User: The target is the small ribosomal subunit protein uS10 from Bacilli, and the binder is a nanobody.
Target sequence: MAKQKIRIRLKAYDHRILDQSAEKIVDTAKRSGAEVSGPIPLPTERNVFTILRAVHKYKDSREQFEMRTHKRLIDIVNPTPQTVDSLMRLDLPSGVDIEIKL
Starting nanobody: EVQLVESGGGLVQTGDSLRLSCAASGSFSSVLSEAWFRQAPGKQRELVARVDILHSPTYADFAKVRFTISRDTAKQTVYLQMSSLRPEDTAVYYCAVRQASRSYWGQGTQVTVSS

The predicted pose of the binder on its target:
């Protein structure tokens, strides 16, 4: 029976840096001897913003902007203190948001 | 972003005990480790104690016997219990939080130990 699991959720607007970051995390955890599940894509979060445009004929003119947040899930099974140390040394882009749970 | 506020510092006498607190706010769920560092005048900042996400503590040699790091997850607070304080422990003590490639630091709390 596995003792512990670290669950990592990655979020980014740019899926390219997200997937690169996910690969770095997976490779790092595997090299430390931990078992890794993922990266698993999670449903993309969609935020729509509506801006009223002031034009001389029509005040209610509208533009819509969409931002998509891409997400990945990684489970690290049986992590060791070496695993955590290696993760702390990773250099990840600032556009990637990381949520880590035990 | 994580914001850290240290408290509990002050002037104490040799042999006294002191408990430092570090309250965290913000996105705390992404923390890989929490640590205390100290910096005496004219010296480099040095690790005192760290506790990682696996609850594994690490202590500097000078702290192994006299200091204890602990975490209160419900309060999002990390403590440093210092016992048998000596004048050489005089320093500004900083709380630090490590997320992956990012580190966050508090402003520090002064500890002064007089004879």
């Amino acid at each position: 029976m596995a003792k512990q699991k670290i669950r990592i959720r990655l979020k980014a607007y740019d899926h390219r840096i997200l997937d690169q970051s996910a690969e770095k995390i997976v490779d790092t955890a595997k090299r430390s001897g931990a078992e890794v599940s993922g990266p698993i894509p999670l449903p993309t979060e969609r935020n729509v913003f509506t801006i009223l445009r002031a034009v001389h004929k029509y005040k209610d003119s509208r533009e819509q902007f969409e931002m998509r947040t891409h997400k990945r899930l990684i489970d690290i099974v049986n992590p060791t203190p070496q695993t955590v140390d290696s993760l702390m040394r990773l250099d990840l882009p600032s556009g990637v948001d990381i949520e880590i749970k035990l | 972003e994580v914001q850290l506020v240290e408290s509990g510092g002050g002037l104490v006498q040799t042999g006294d005990s002191l408990r430092l607190s570090c309250a965290a706010s913000g996105s705390f769920s992404s923390v890989l480790s929490e640590a205390w560092f100290r910096q005496a005048p004219g010296k480099q900042r040095e690790l005192v104690a760290r506790v990682d996400i696996l609850h594994s503590p690490t202590y500097a040699d000078f702290a192994k016997v006299r200091f204890t790091i602990s975490r209160d997850t419900a309060k999002q607070t990390v403590y440093l219990q210092m016992s048998s304080l000596r004048p050489e422990d005089t320093a500004v003590y900083y709380c630090a939080v490590r997320q992956a490639s990012r580190s966050y630091w508090g402003q520090g709390t002064q500890v002064t130990v007089s004879s």
Structures and changes in binding alike are computed here; nothing has been measured. Take L54I with S101E. Leu54, in CDR2, packs against the target's Ile6, Pro79, Thr80, Pro81 and Val84. Ser101, in CDR3, sits against the target's Asp91, and its side chain hydrogen-bonds to the backbone of Leu92. Does this candidate show enhanced affinity over the starting design?

Expert: No, the prediction is diminished affinity, so the starting design remains the incumbent. Neither new residue is placed with confidence. Glu101 would bring a negative charge close to the target's Asp91, which probably hurts, but the pair can't show how the blame divides.

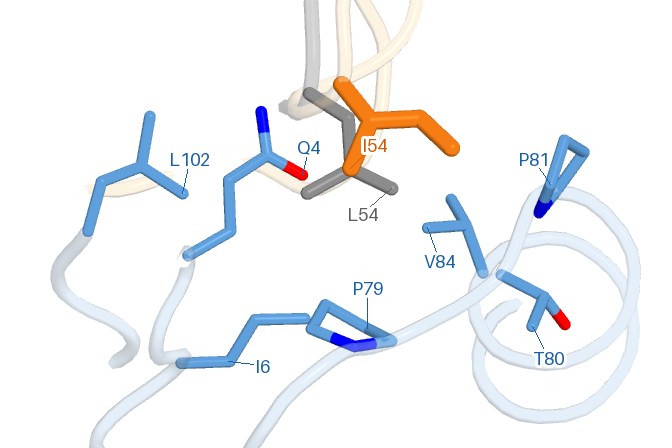
L54I from trial 1, with the old side chain in gray, the new one in orange and target residues including Ile6, Pro79, Pro81 and Val84 in blue. In every panel, a dashed line is a polar contact in that particular model; the description keeps to bonds found in a majority of the models.

User: Next, S30D and R98Y together. Ser30, in CDR1, uses its side chain to hydrogen-bond to the backbone of the target's Ile98 and Glu99. Arg98, in CDR3, lies on Met88 and bonds to that residue's backbone. Keep or toss, binding-wise?

Expert: Either; predicted binding is about the same, and the incumbent stays. Asp30 now pairs backbone to backbone with the target's Ile100, while its side chain reaches the backbone of Leu102. Tyr98 still covers Met88 but gives up Arg98's hydrogen bond. Ile53 also gains contact with Leu102. Perhaps the gains and losses roughly cancel.

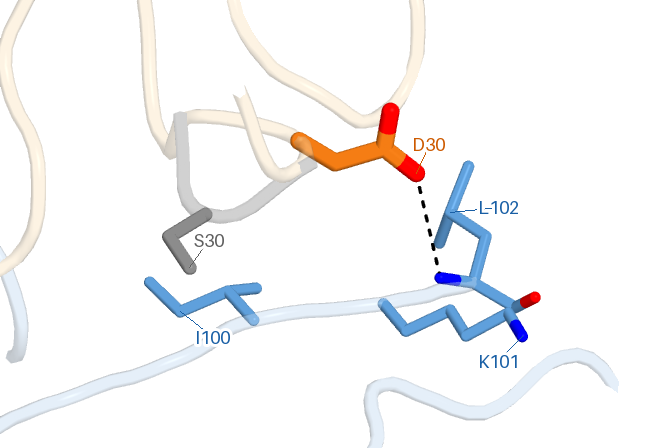
S30D, with the old binder laid onto the new pose, beside the target's Ile100, Lys101 and Leu102.

User: Now L54E alone, at the same CDR2 leucine that packs against Ile6, Pro79, Thr80, Pro81 and Val84. Is it better, worse, or the same as the incumbent for binding the target?

Expert: Worse, by prediction, and it is set aside. The model finds no reliable placement for Glu54. Its surroundings on the target are mostly hydrophobic, so a charged side chain likely pays a price for being there. With a single substitution, the predicted loss belongs to this position.

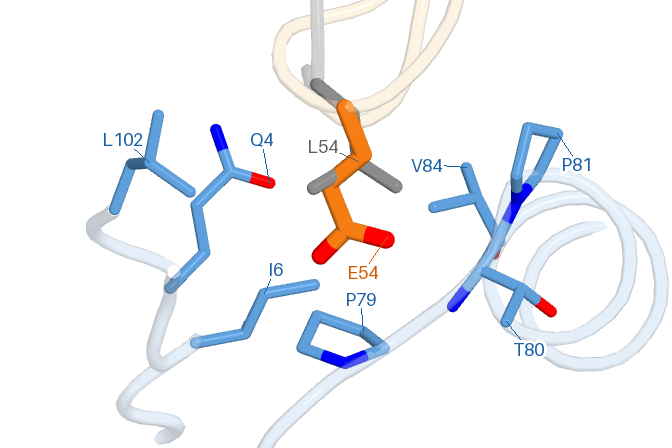
L54E, laid onto the earlier design's pose, near the target's Ile6, Pro79, Thr80, Pro81 and Val84.

User: What about S29V plus L54I? Ser29, in CDR1, meets the target through its backbone, which hydrogen-bonds to the backbone of Ile100. Leu54 has the same greasy neighbours as before. What verdict would you give?

Expert: Unfavourable; binding is predicted to go down, so the incumbent is unchanged. Neither Val29 nor Ile54 settles into a trustworthy position. Isoleucine is as hydrophobic as leucine but branches differently, so shape may matter at 54. Val29 could equally be involved.

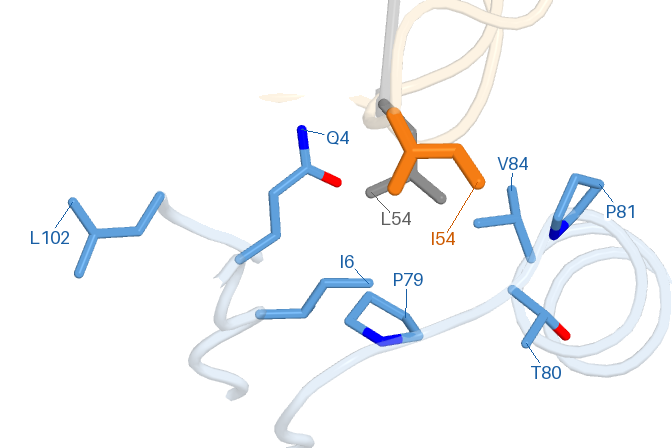
L54I from the pairing with S29V, near the target's Ile6, Pro79, Pro81 and Val84.

User: Then A100P. Ala100, in CDR3, makes only glancing contact with the target's Leu87, Met88, Leu90, Leu92 and Ile98. Gain, loss or no change?

Expert: No real change is predicted, and the incumbent stands. Pro100 rests more firmly on Ile98, and Ile53 picks up Leu102, but Ser30 loses its hydrogen bond to the backbone of Ile98. The added hydrophobic contact may simply be offset by that loss.

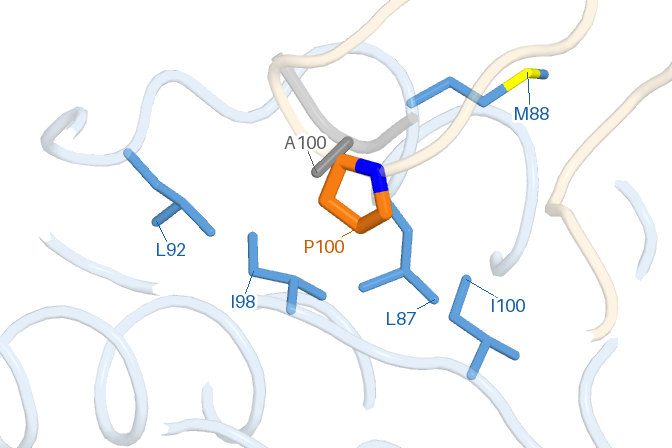
A100P, with the target's Leu87, Met88, Leu92, Ile98 and Ile100.

User: Try the same alanine as leucine, A100L, joined by H55G. His55, in CDR2, merely grazes the target's Leu102. Does this candidate show enhanced affinity over the incumbent?

Expert: Yes, enhanced, according to the prediction. Both substitutions are carried forward in a new incumbent. Leu100 packs against Ile25, Leu87 and Ile98, while Gly55 has no steady contact. Ser30's bond to the Ile98 backbone is lost here too. A larger hydrophobic side chain among hydrophobic neighbours is a plausible source of the gain, though H55G came with it and may contribute.

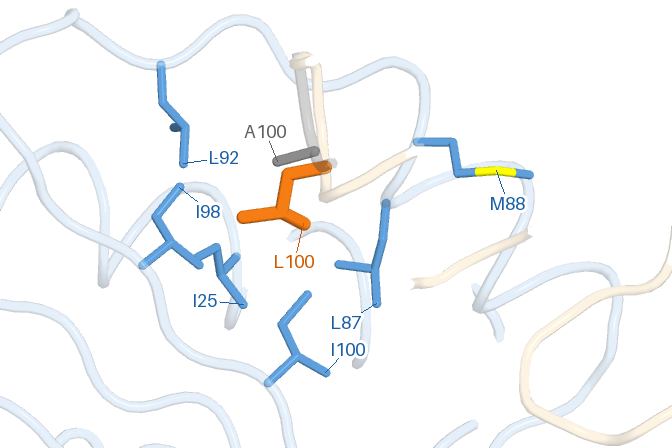
A100L, with the target's Ile25, Leu87, Met88, Leu92, Ile98 and Ile100.

User: On that new incumbent, S29A. Ser29 now has only light contact with the target's Glu99 and Ile100. Keep or toss?

Expert: Either way, binding is predicted to be about the same, so the incumbent keeps Ser29. Ala29 still brushes Ile100. The two side chains are similarly small, and the serine hydroxyl apparently does little that the interface needs.

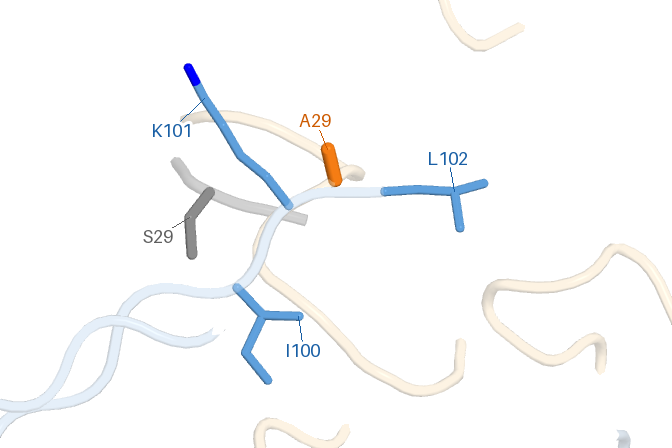
S29A, with the old binder laid onto the new pose, near the target's Ile100, Lys101 and Leu102.

User: Consider Q99G. Gln99, in CDR3, packs against the target's Ile100, and glycine would remove that side chain altogether. Better, worse, or the same?

Expert: Better, the prediction says, and Q99G joins the incumbent. Gly99 itself has just a light touch on Met88, but its neighbour Leu100 gains contact with Ile8. Losing the bulky polar side chain may let Leu100 settle more deeply among the target's hydrophobic residues.

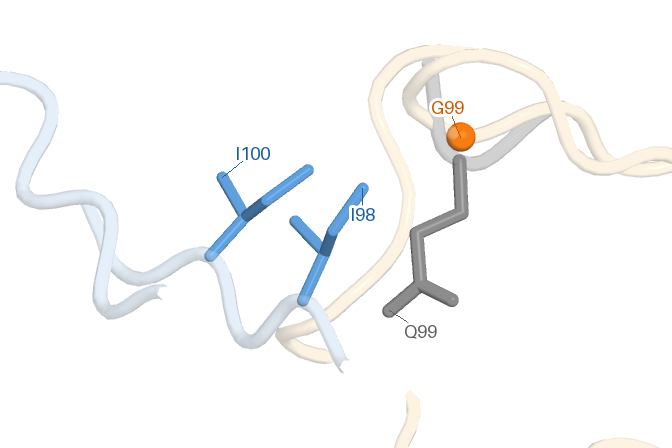
Q99G, beside the target's Ile98 and Ile100.

User: S56L comes next. Ser56, in CDR2, packs against the target's Pro81. What verdict would you give it for binding?

Expert: Neutral; predicted binding is essentially flat, and the substitution isn't adopted. Leu56 remains on Pro81, while Leu32 loses Val84 and Leu54 loses Ile6. Extra hydrophobic size here seems to bring no net advantage.

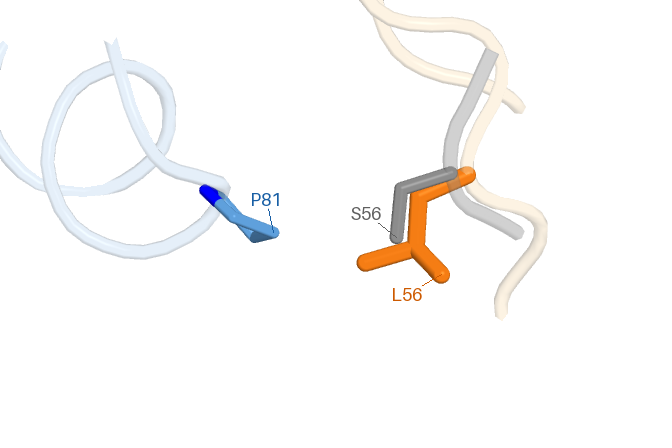
S56L, beside the target's Pro81.

User: Now three at once: L54W, S101Y and R102E. Leu54 still packs against Ile6, Pro79, Thr80, Pro81 and Val84. Ser101 contacts Asp91 and Leu92 and bonds to the Leu92 backbone. Arg102, also in CDR3, uses its side chain to bond to the backbone of Val96. Gain, loss or no change?

Expert: A large loss is predicted, so the incumbent is retained. None of the three new residues has a dependable pose. Two become much bulkier and the third reverses its charge, so established contacts are probably disrupted, but the shares can't be separated.

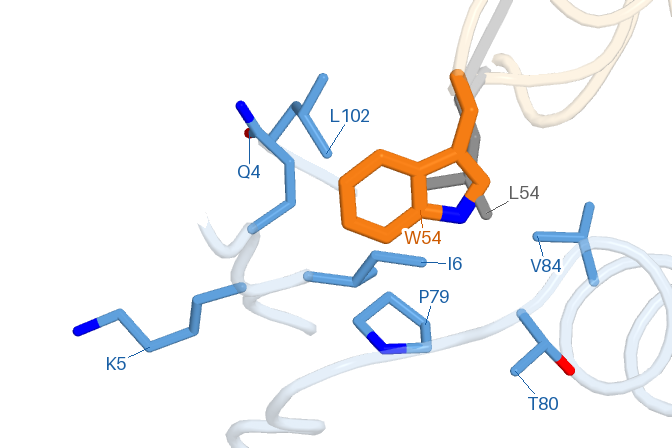
L54W, laid onto the earlier design's pose, near the target's Ile6, Pro79, Thr80, Val84 and Leu102.

User: Another CDR3 trio: R98K, L100V and S101W. Arg98 packs on Met88. Leu100 reaches Ile8, Leu87, Leu90, Leu92, Ile98 and Ile100. Ser101 has its contacts with Asp91 and Leu92, including the backbone bond. Does the candidate show enhanced affinity?

Expert: No, affinity is predicted to be much diminished, and the incumbent holds. Lys98 stays on Met88, but Val100 keeps only Leu90, Leu92 and Ile98. Trp101 packs on Leu92, Val96 and Ile98 without the serine's hydrogen bond, and Arg102 loses its bond to Val96. The shorter valine and the large tryptophan are both plausible culprits.

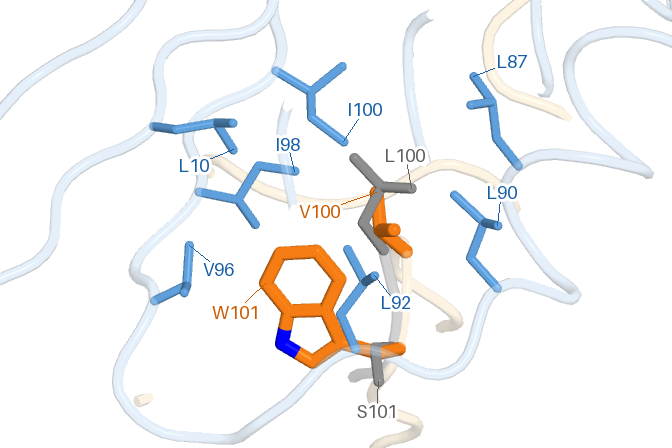
L100V and S101W, with the target's Leu87, Leu90, Leu92, Val96, Ile98 and Ile100.

User: Back to CDR2, with D52Y and P57T. Asp52 packs on the target's Val84, and Pro57 has no steady target contact. Keep or toss?

Expert: Either; the prediction is roughly level, so neither is carried forward. Tyr52 spreads over Val84, Asp85 and Met88, while Thr57 still has no steady contact. Ser30 gains Ile98, but Leu54 and Ser56 both lose Pro81. The tyrosine's wider reach may be paid for by those losses.

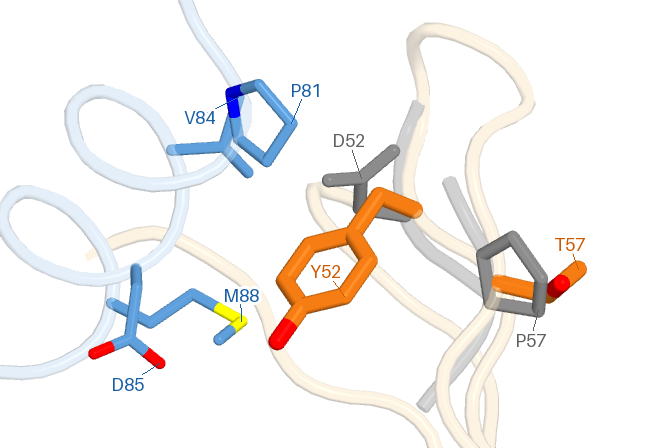
D52Y and P57T, with the target's Pro81, Val84, Asp85 and Met88.

User: And D52Y without P57T, starting from the same Asp52 contact with Val84? Is that better, worse, or the same?

Expert: Much worse, as predicted, and the incumbent stays. Tyr52 packs on Val84 and Met88, yet Leu54 loses Thr80, Pro81 and Val84 while gaining Leu102. The large aromatic ring may crowd Leu54. Why P57T should make the tyrosine tolerable isn't explained by the contacts, since residue 57 has no steady one.

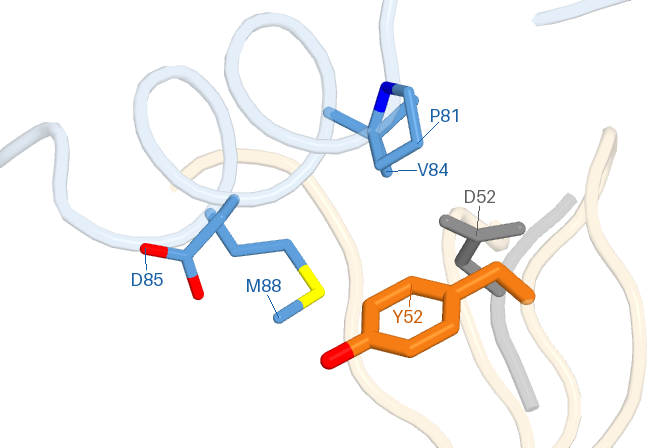
D52Y alone, with the target's Pro81, Val84, Asp85 and Met88.

User: Next, S30D, L32G and R50L. Ser30 lightly touches Ile98 and Ile100. Leu32, in CDR1, packs on Val84, Leu87, Met88 and Ile100. Arg50, in CDR2, only skims Met88. What verdict?

Expert: Strongly unfavourable; binding is predicted to fall a long way, and the incumbent is unchanged. No new residue is confidently placed. Glycine at 32 removes a hydrophobic side chain with four target neighbours, a likely contributor, though the trio doesn't isolate it.

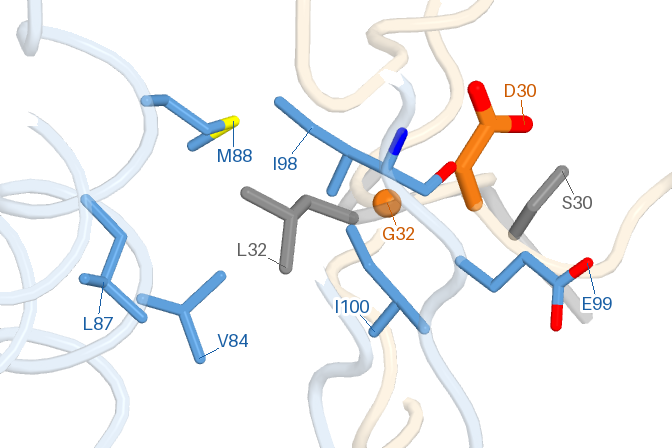
S30D and L32G, laid onto the earlier design's pose, near the target's Val84, Leu87, Met88, Ile98 and Ile100.

User: S33W, then. Ser33, in CDR1, packs on the target's Met88. Gain, loss or no change?

Expert: A large predicted loss, so Ser33 stays. Trp33 does contact Met88, but Arg98 loses that same residue, and Ser101 loses both its packing on Leu92 and its bond to the Leu92 backbone. The tryptophan is probably too big for this spot and displaces its neighbours.

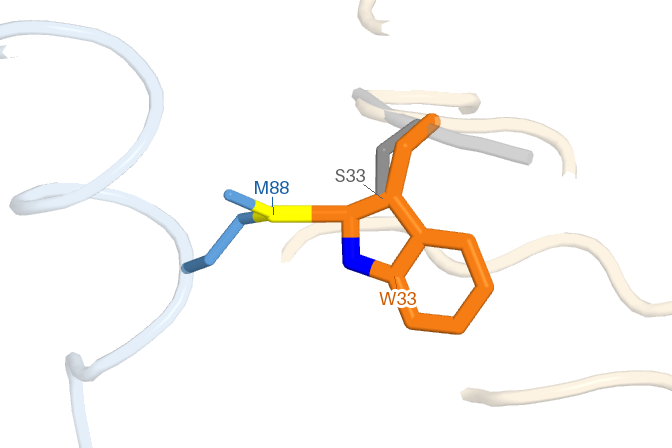
S33W, beside the target's Met88.

User: Return to D52Y with P57T, now adding V31A. Val31, in CDR1, has no steady target contact, nor does Pro57; Asp52 packs on Val84. Does this candidate show enhanced affinity over the incumbent?

Expert: Yes, enhanced affinity is predicted, and all three substitutions enter the incumbent. Ala31 grazes Ile100, Tyr52 packs on Met88, and Thr57 remains without steady contact. Since D52Y with P57T was level against this same incumbent, V31A appears to tip the balance in their company. The contacts don't show why: Leu32 loses Val84, Leu54 loses Ile6 and Ser56 loses Pro81.

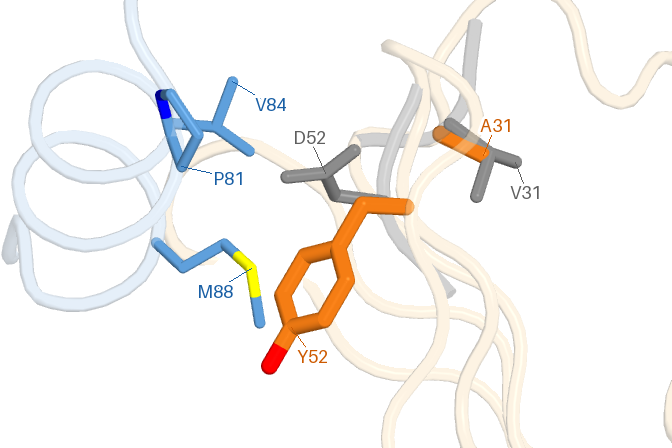
V31A and D52Y, with the target's Pro81, Val84 and Met88.

User: On this incumbent, I53H and S101T. Ile53, in CDR2, packs on Val84 and Leu102. Ser101 hydrogen-bonds to Asp91 and to the Leu92 backbone, and packs on both residues. Keep or toss?

Expert: Toss; binding is predicted to worsen greatly, and the incumbent survives. Neither His53 nor Thr101 finds a confident position. Histidine is more polar than isoleucine and may suit the hydrophobic Val84 and Leu102 poorly, but Thr101 could share the blame.

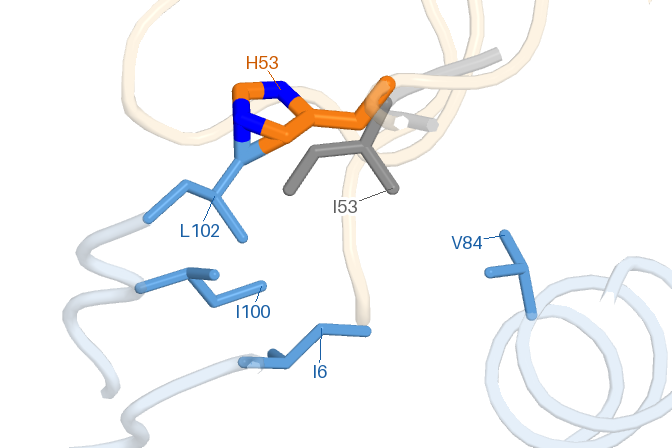
I53H, near the target's Ile6, Val84, Ile100 and Leu102.

User: Which design stands as the overall best, and what does this target want from a binder?

Expert: The best is the incumbent carrying V31A, D52Y, H55G, P57T, Q99G and A100L, predicted to bind far better than the starting design, with moderate confidence in its interface.
Final nanobody: EVQLVESGGGLVQTGDSLRLSCAASGSFSSALSEAWFRQAPGKQRELVARVYILGSTTYADFAKVRFTISRDTAKQTVYLQMSSLRPEDTAVYYCAVRGLSRSYWGQGTQVTVSS

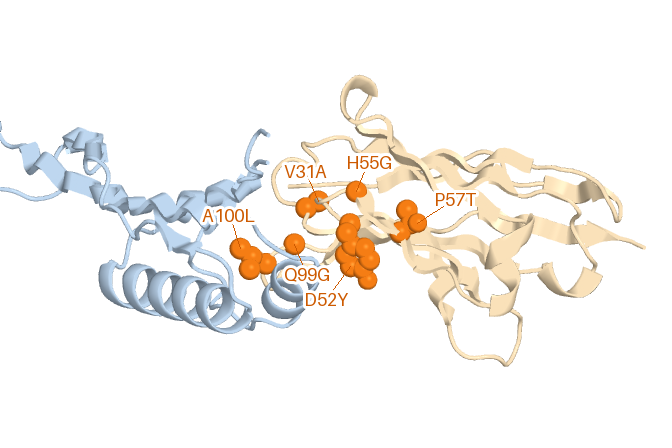
The whole final complex, with the target in pale blue, the binder in pale orange and the side chains that differ from the start as orange spheres.

The predictions favor hydrophobic side chains facing the target's helix residues Val84, Leu87 and Met88 and its strand residues Ile8, Ile98 and Ile100. Leucine at 100 looks central, although it arrived with H55G. Leucine at 54 is the clearest one to keep: glutamate alone was predicted to hurt, and isoleucine and tryptophan appeared only in losing combinations. Leu32 and Ile53 also look worth keeping, with less certainty, because their replacements were never tested alone.

Small residues matter too. Gly99 was favoured by itself, and Ser33 should stay small, given the large predicted loss with tryptophan. Ser101 fits beside Asp91 and Leu92; glutamate, tyrosine, tryptophan and threonine there all came in losing groups. Arg98 and Arg102 can hydrogen-bond to the target's backbone, though tyrosine at 98 was tolerated alongside S30D.

Tyrosine at 52 depends on its company: poor alone, level with P57T, and favoured once V31A was added. Positions 29 and 56 tolerated alanine and leucine respectively without a clear change. What to avoid, on these predictions, is charge at 54, bulk at 33, and assuming that a new contact is worth more than the neighbouring ones it displaces.